# A nanobody interface on an acyl carrier protein

A glutamate stands out on the target surface considered here, an acidic side chain on a helix with leucines and a proline close by. The target is an acyl carrier protein from the Microgenomates group, and the binder is a nanobody (VHH) of 120 residues. Every statement about binding rests on a computed assessment of a modelled complex, so neither structures nor outcomes are measured.

Target sequence: MNTLNQLTPQEQRIIEIISSHFGLDKENVTPASDLVDDLNLQPLELVDLTETLNQKLDINLDTAEASQWKTILDIVHSVMENGDPIKIQANQVNE

Starting nanobody: EVQLAESGGGLVEPGGSLRLSCAASGRTRVIRNMGWGRQAPGKQRELVATIFSWGTAEYVDSVKGRFTISRDNAKNTVYLQMNSLKPEDTAVYYCNALWFLPTGGLGESWGQGTQVTVSS

Residues are numbered sequentially along each chain, without an antibody numbering scheme. All mutations are in the nanobody. Each variant is made from, and compared with, the working design, meaning the best one so far. Initially this is the starting nanobody, which the model cannot place on the target with confidence.

## The three binding loops

Arg29 to Tyr, in CDR1, leaves predicted affinity essentially unchanged. The tyrosine only grazes the target's Leu73, and the arginine has no reliable placement for comparison. Exchanging a positive charge for an aromatic ring brings no evident benefit, and Arg29 stays.

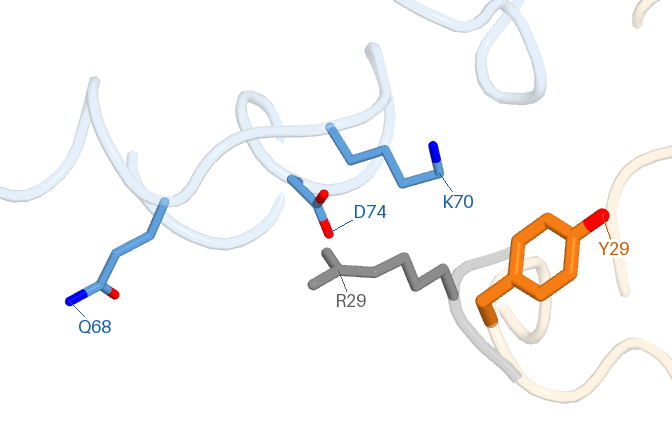
Arg29 to Tyr is shown near the target's Gln68, Lys70 and Asp74, with the old side chain in gray, the new one in orange and target residues in blue. These views use one predicted model apiece and draw its polar contacts as dashes; the text follows the consensus of the predictions, so the two can differ.

With Glu58 to Ala in CDR2 and Phe100 to Glu in CDR3, predicted affinity falls. Neither the variant nor its parent docks convincingly, so contacts offer no explanation and the two effects cannot be separated. Both mutations are discarded.

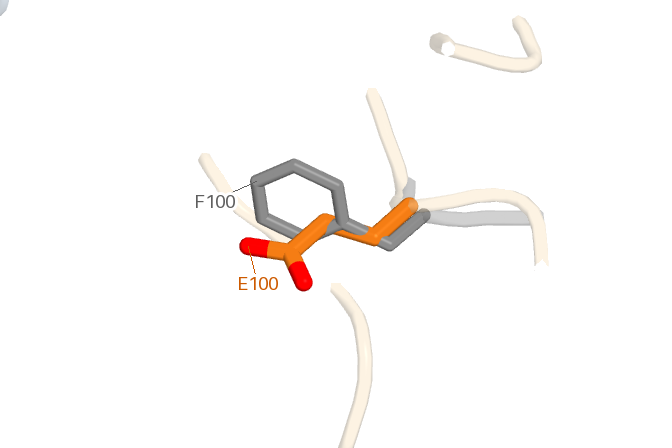
Phe100 to Glu is shown with the old binder laid onto the new pose, and no target residue is close enough to be drawn.

Phe100 to Tyr raises predicted affinity sharply. A well-defined complex now appears, in which the tyrosine packs against the target's Leu7, Glu11, Pro31 and Leu73 and forms a hydrogen bond with Glu11. Tyrosine differs from phenylalanine only by a hydroxyl. It plausibly suits this spot because the ring covers the nonpolar residues while the hydroxyl gives the carboxylate a partner. This variant becomes the working design.

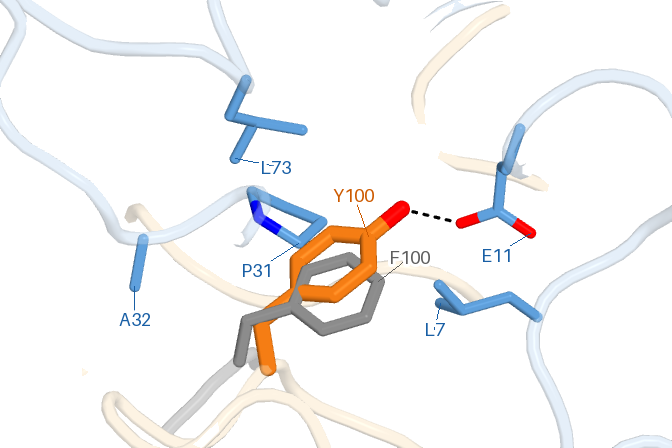
Phe100 to Tyr is shown with the target's Leu7, Glu11, Pro31, Ala32 and Leu73.

Predicted affinity falls when Ser53, in CDR2, is changed to Ala. The serine lies against the target's His77 and hydrogen bonds to it, whereas alanine makes only marginal contact. The missing hydroxyl is the likely cause, and serine is retained.

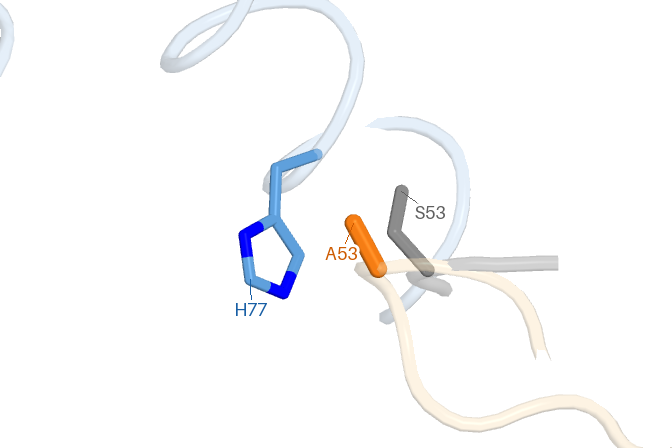
Ser53 to Ala is shown beside the target's His77.

Thr103 to Lys, in CDR3, gives a rise in predicted affinity. Both side chains merely brush the target's Thr30, so the contacts do not account for the gain. Added positive charge might suit this acidic target, but no specific charge pair is seen. Lys103 joins Tyr100 in the working design.

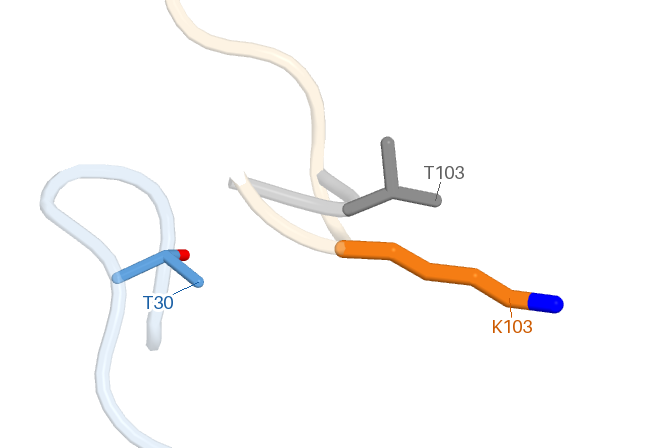
Thr103 to Lys is shown beside the target's Thr30.

## The target's N-terminal segment

Combining Arg29 to Leu with Arg32 to Tyr, both in CDR1, lowers predicted affinity steeply. In the working design Arg29 just reaches the target's Leu73. Arg32 is far more engaged, hydrogen bonding to the backbone of Leu4 and Gln6 and lying against Glu11, with which it forms a salt bridge. The variant has no dependable binding geometry. Tyrosine cannot match the charge or the several hydrogen bond donors of arginine, which makes position 32 the likelier cause, although it is not tested alone. Both arginines stay.

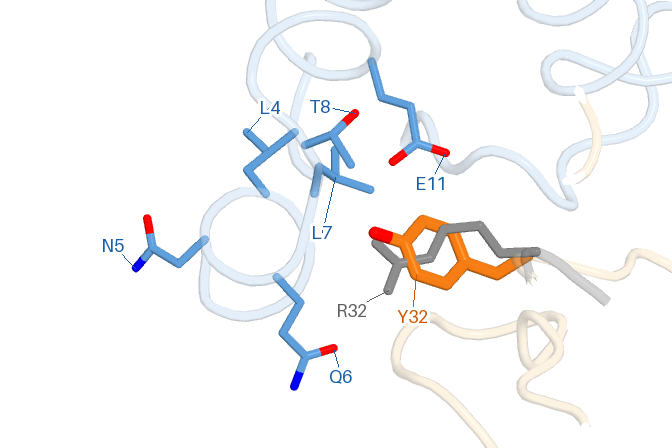
Arg32 to Tyr is shown with the target's Leu4, Asn5, Gln6, Leu7, Thr8 and Glu11.

Leu106 to Glu, in CDR3, causes a large fall in predicted affinity. The leucine rests on the target's Asn5 and Gln6, and with glutamate the model no longer settles on a complex. Although those target residues are polar, the contact is one of packing. A carboxylate would probably have to shed water here without meeting a compensating charge. The mutation is dropped.

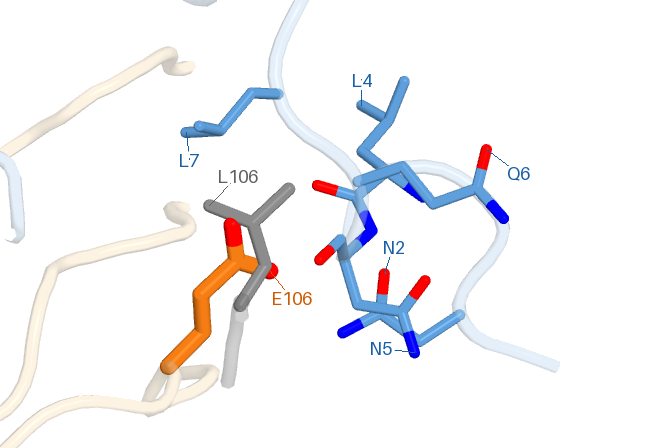
Leu106 to Glu is shown with the target's Asn2, Leu4, Asn5, Gln6 and Leu7.

For Phe52 to Leu, in CDR2, predicted affinity also falls markedly. The phenylalanine packs against the target's Thr8, while the leucine variant cannot be placed reliably. Since both residues are hydrophobic, the size or flatness of the ring seems to matter, either against Thr8 or in supporting the loop. Phe52 is kept.

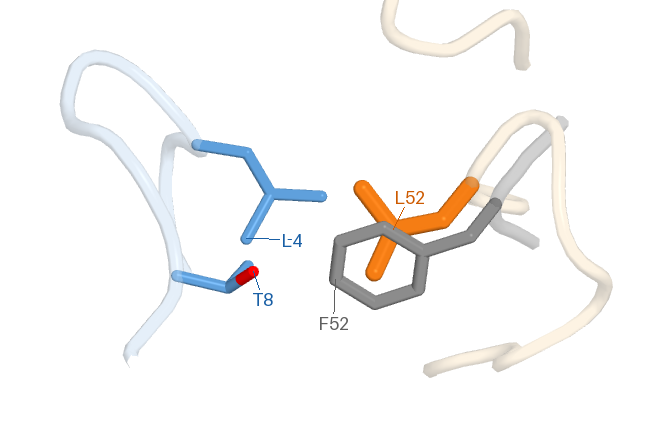
Phe52 to Leu is shown with the target's Leu4 and Thr8.

Arg32 to Ser together with Glu58 to Tyr sends predicted affinity far down. Before the change, Glu58 lies against the target's Met1 and Arg32 links the N-terminal backbone to Glu11. Afterwards the docking is uncertain. Serine is too short and lacks the charge to stand in for that arginine, though the tyrosine may share responsibility. Neither mutation is adopted.

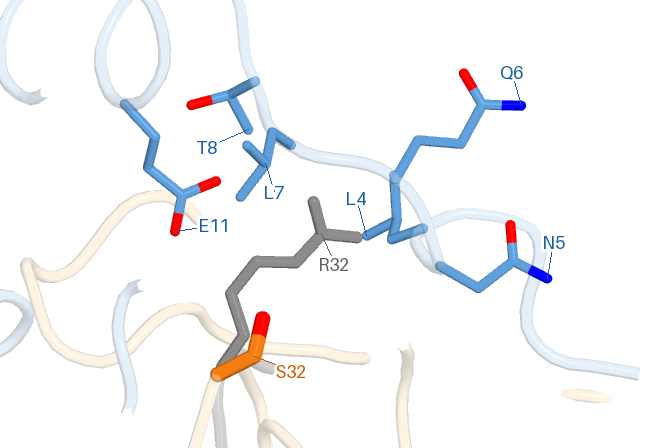
Arg32 to Ser is shown with the target's Leu4, Asn5, Gln6, Leu7, Thr8 and Glu11.

## The surface around the target's Leu73 and His77

Pairing Ser53 to Thr with Tyr100 to Asn produces a steep fall in predicted affinity. The parent's serine bonds to the target's His77 and its tyrosine spans Leu7, Glu11, Pro31 and Leu73, but the variant yields no trustworthy complex. Threonine keeps a hydroxyl and adds a methyl group, while asparagine gives up the ring altogether. The latter looks more disruptive, though this pair cannot establish that. The working design is unchanged.

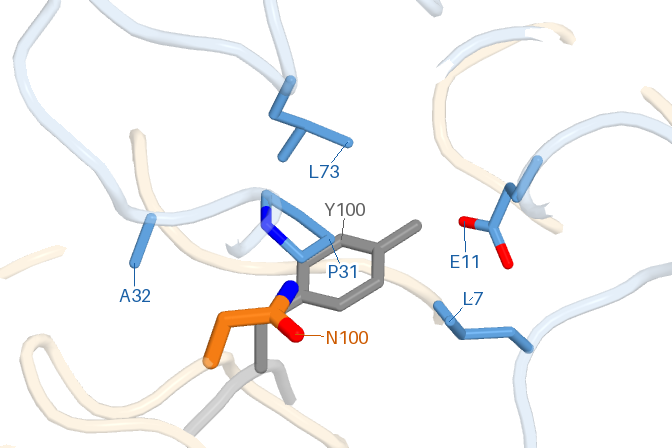
Tyr100 to Asn is shown with the target's Leu7, Glu11, Pro31, Ala32 and Leu73.

Predicted affinity rises with Val30 to Phe in CDR1 and Leu106 to Phe in CDR3. Where the valine only skims the target's Ala32 and Leu73, Phe30 packs against both and against Thr71. Phe106 keeps the leucine's contacts with Asn5 and Gln6 and extends to Leu7. The nanobody's Arg29 also gains a salt bridge with the target's Asp74. The larger rings appear to fill out the interface on either side of Tyr100, but neither can be credited individually. Both are carried forward.

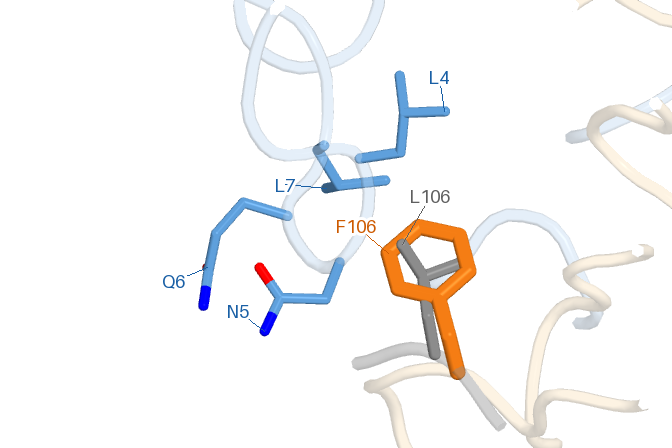
Leu106 to Phe is shown with the target's Leu4, Asn5, Gln6 and Leu7.

Trp54 to Gln, in CDR2, lowers predicted affinity greatly. The tryptophan covers the target's Glu11, Val76, His77 and Met80, whereas glutamine holds no persistent contact. Its neighbours are affected too: Ser53 loses its packing and hydrogen bond with His77, and Phe52 trades the target's Thr8 for Leu4. The broad indole ring thus seems both to bury a partly hydrophobic patch and to hold CDR2 in position. Trp54 remains.

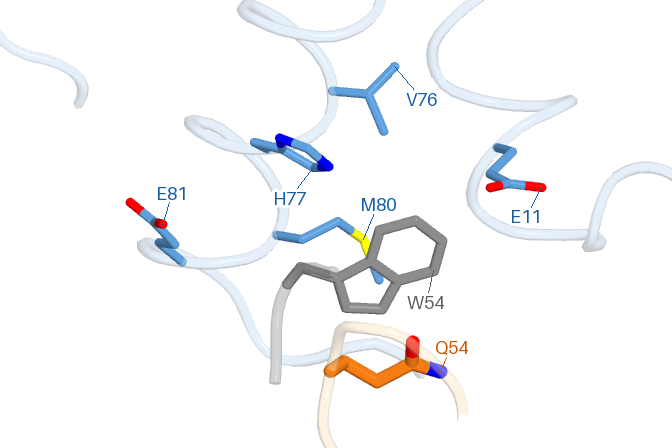
Trp54 to Gln is shown with the target's Glu11, Val76, His77, Met80 and Glu81.

## The region around the target's Glu11

Returning Tyr100 to Phe brings a large fall in predicted affinity. The ring still packs against the target's Leu7, Pro31 and Leu73, but both the hydrogen bond and the packing with Glu11 disappear. The nanobody's Phe30 also loses its packing on Leu73. Because only a hydroxyl is removed, the result suggests that the bond to Glu11 matters even after the surrounding interface has grown. Tyrosine is kept.

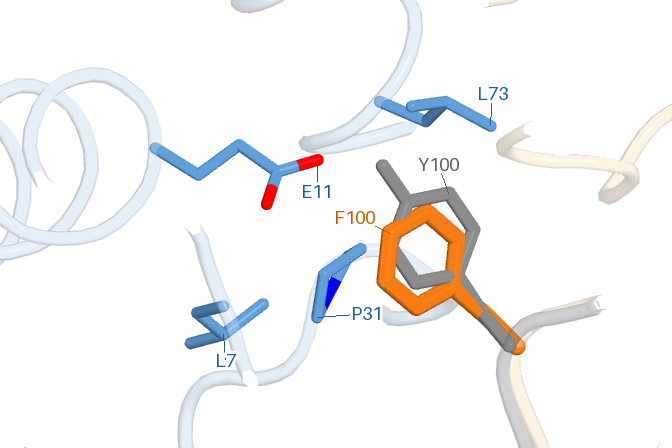
Tyr100 to Phe is shown with the target's Leu7, Glu11, Pro31 and Leu73.

When Ser53 to Phe accompanies Tyr100 to Glu, predicted affinity falls heavily. The nanobody shifts on the target. Phe53 packs against Val76, His77 and Met80 but lacks the serine's hydrogen bond. Glu100 leaves the tyrosine's site to touch and hydrogen bond with Thr71, which places it near the like charge of Asp74.

In this arrangement the nanobody's Arg32 meets Leu73, and its Trp54 packs on Thr8 and hydrogen bonds to Gln10. However, Arg29 loses its salt bridge with Asp74, and Phe30 leaves Ala32 and Thr71. The new contacts apparently fail to offset these losses and the probable charge repulsion. Both mutations are set aside.

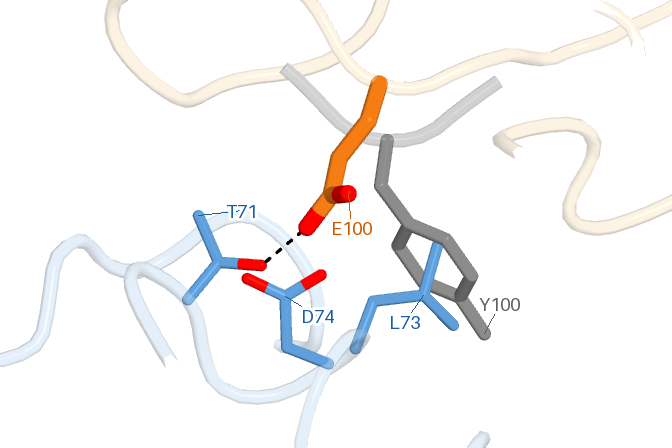
Tyr100 to Glu is shown with the target's Thr71, Leu73 and Asp74, with the old binder laid onto the new pose.

Phe52 to Lys with Tyr100 to Phe leaves predicted affinity far lower. The parent's Phe52 rests on the target's Thr8 and its Tyr100 bonds to Glu11, while the variant has no credible placement. Removing the hydroxyl is already costly alone, so the lysine's share is unknown, although the loss of the ring at position 52 may add to the damage. The pair is not retained.

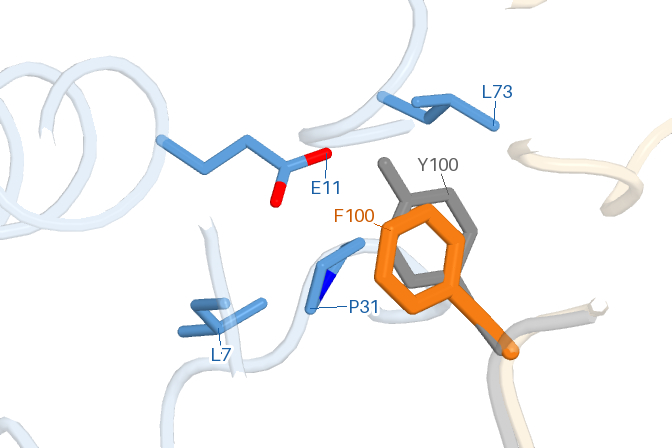
Tyr100 to Phe is shown with the target's Leu7, Glu11, Pro31 and Leu73.

Tyr100 to Asn, made alone, lowers predicted affinity sharply. The tyrosine's contacts with the target's Leu7, Glu11, Pro31 and Leu73 give way to an ill-defined complex. Asparagine can donate a hydrogen bond, but it is probably too short and too polar to cover the nonpolar residues and reach Glu11. Together with the phenylalanine variants, this suggests that the position needs both ring and hydroxyl. Tyr100 stays.

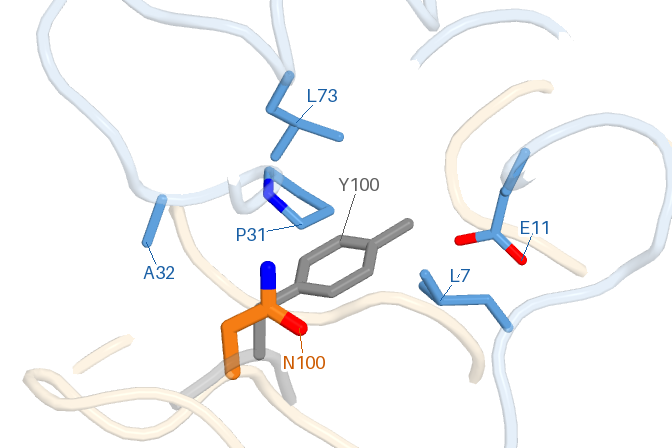
Tyr100 to Asn is shown with the target's Leu7, Glu11, Pro31, Ala32 and Leu73, with the variant laid onto the earlier design's pose.

Ile31 to Leu, in CDR1, makes no appreciable difference to predicted affinity. The isoleucine has no lasting contact with the target, and the leucine only grazes Leu73. The nanobody's Arg32 loses its packing against Glu11, without evident cost. A conservative swap seems tolerated at this peripheral position, and the working design keeps Ile31.

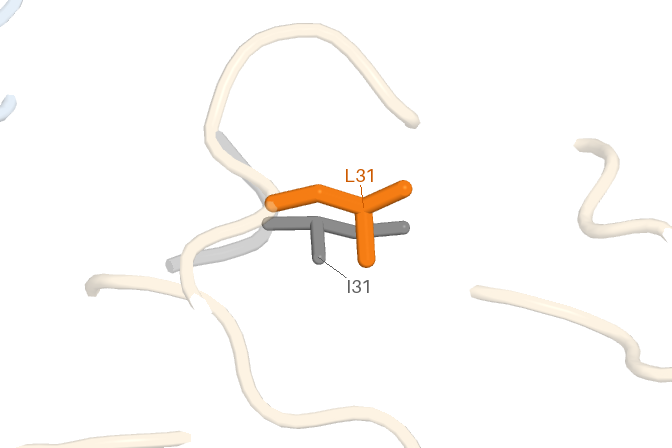
Ile31 to Leu is shown, with no target residue close enough to be drawn.

## The assembled interface

The best design overall carries Val30 to Phe, Phe100 to Tyr, Thr103 to Lys and Leu106 to Phe. Its predicted affinity is far above that of the starting nanobody, and its interface is modelled with confidence.

Final nanobody: EVQLAESGGGLVEPGGSLRLSCAASGRTRFIRNMGWGRQAPGKQRELVATIFSWGTAEYVDSVKGRFTISRDNAKNTVYLQMNSLKPEDTAVYYCNALWYLPKGGFGESWGQGTQVTVSS

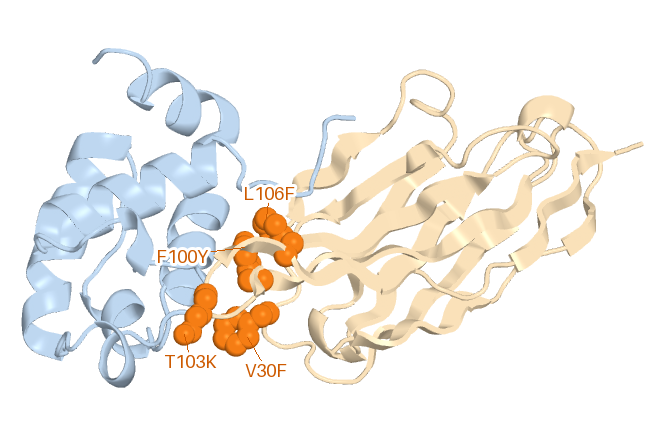
The whole final complex is shown with the target in pale blue, the nanobody in pale orange and the side chains that differ from the start as orange spheres.

The predictions favor a binder built around the target's Glu11 and the nonpolar surface beside it. The clearest preference is for tyrosine at nanobody position 100, with its ring on Leu7, Pro31 and Leu73 and its hydroxyl bonded to Glu11. Arginine at position 32 pairs with the same glutamate and binds the N-terminal backbone, though it is only ever replaced alongside another mutation. CDR2 is best served by phenylalanine at 52 against Thr8, a small hydroxyl-bearing serine at 53 for His77, and tryptophan at 54 over Val76, His77 and Met80.

Around this core, the models favor phenylalanines at nanobody positions 30 and 106, as a pair, and lysine at 103 for reasons that remain unclear. Arg29 engages the target's Thr71 and Asp74, and the backbone of Pro102 hydrogen bonds to Thr30. The nanobody's Leu47, Thr50, Val60 and Leu98 also pack along the target's N-terminus, but their contribution is untested. The predictions argue against acidic side chains at 100 or 106, smaller replacements for the rings at 52, 54 and 100, and removal of the hydroxyls that meet Glu11 and His77.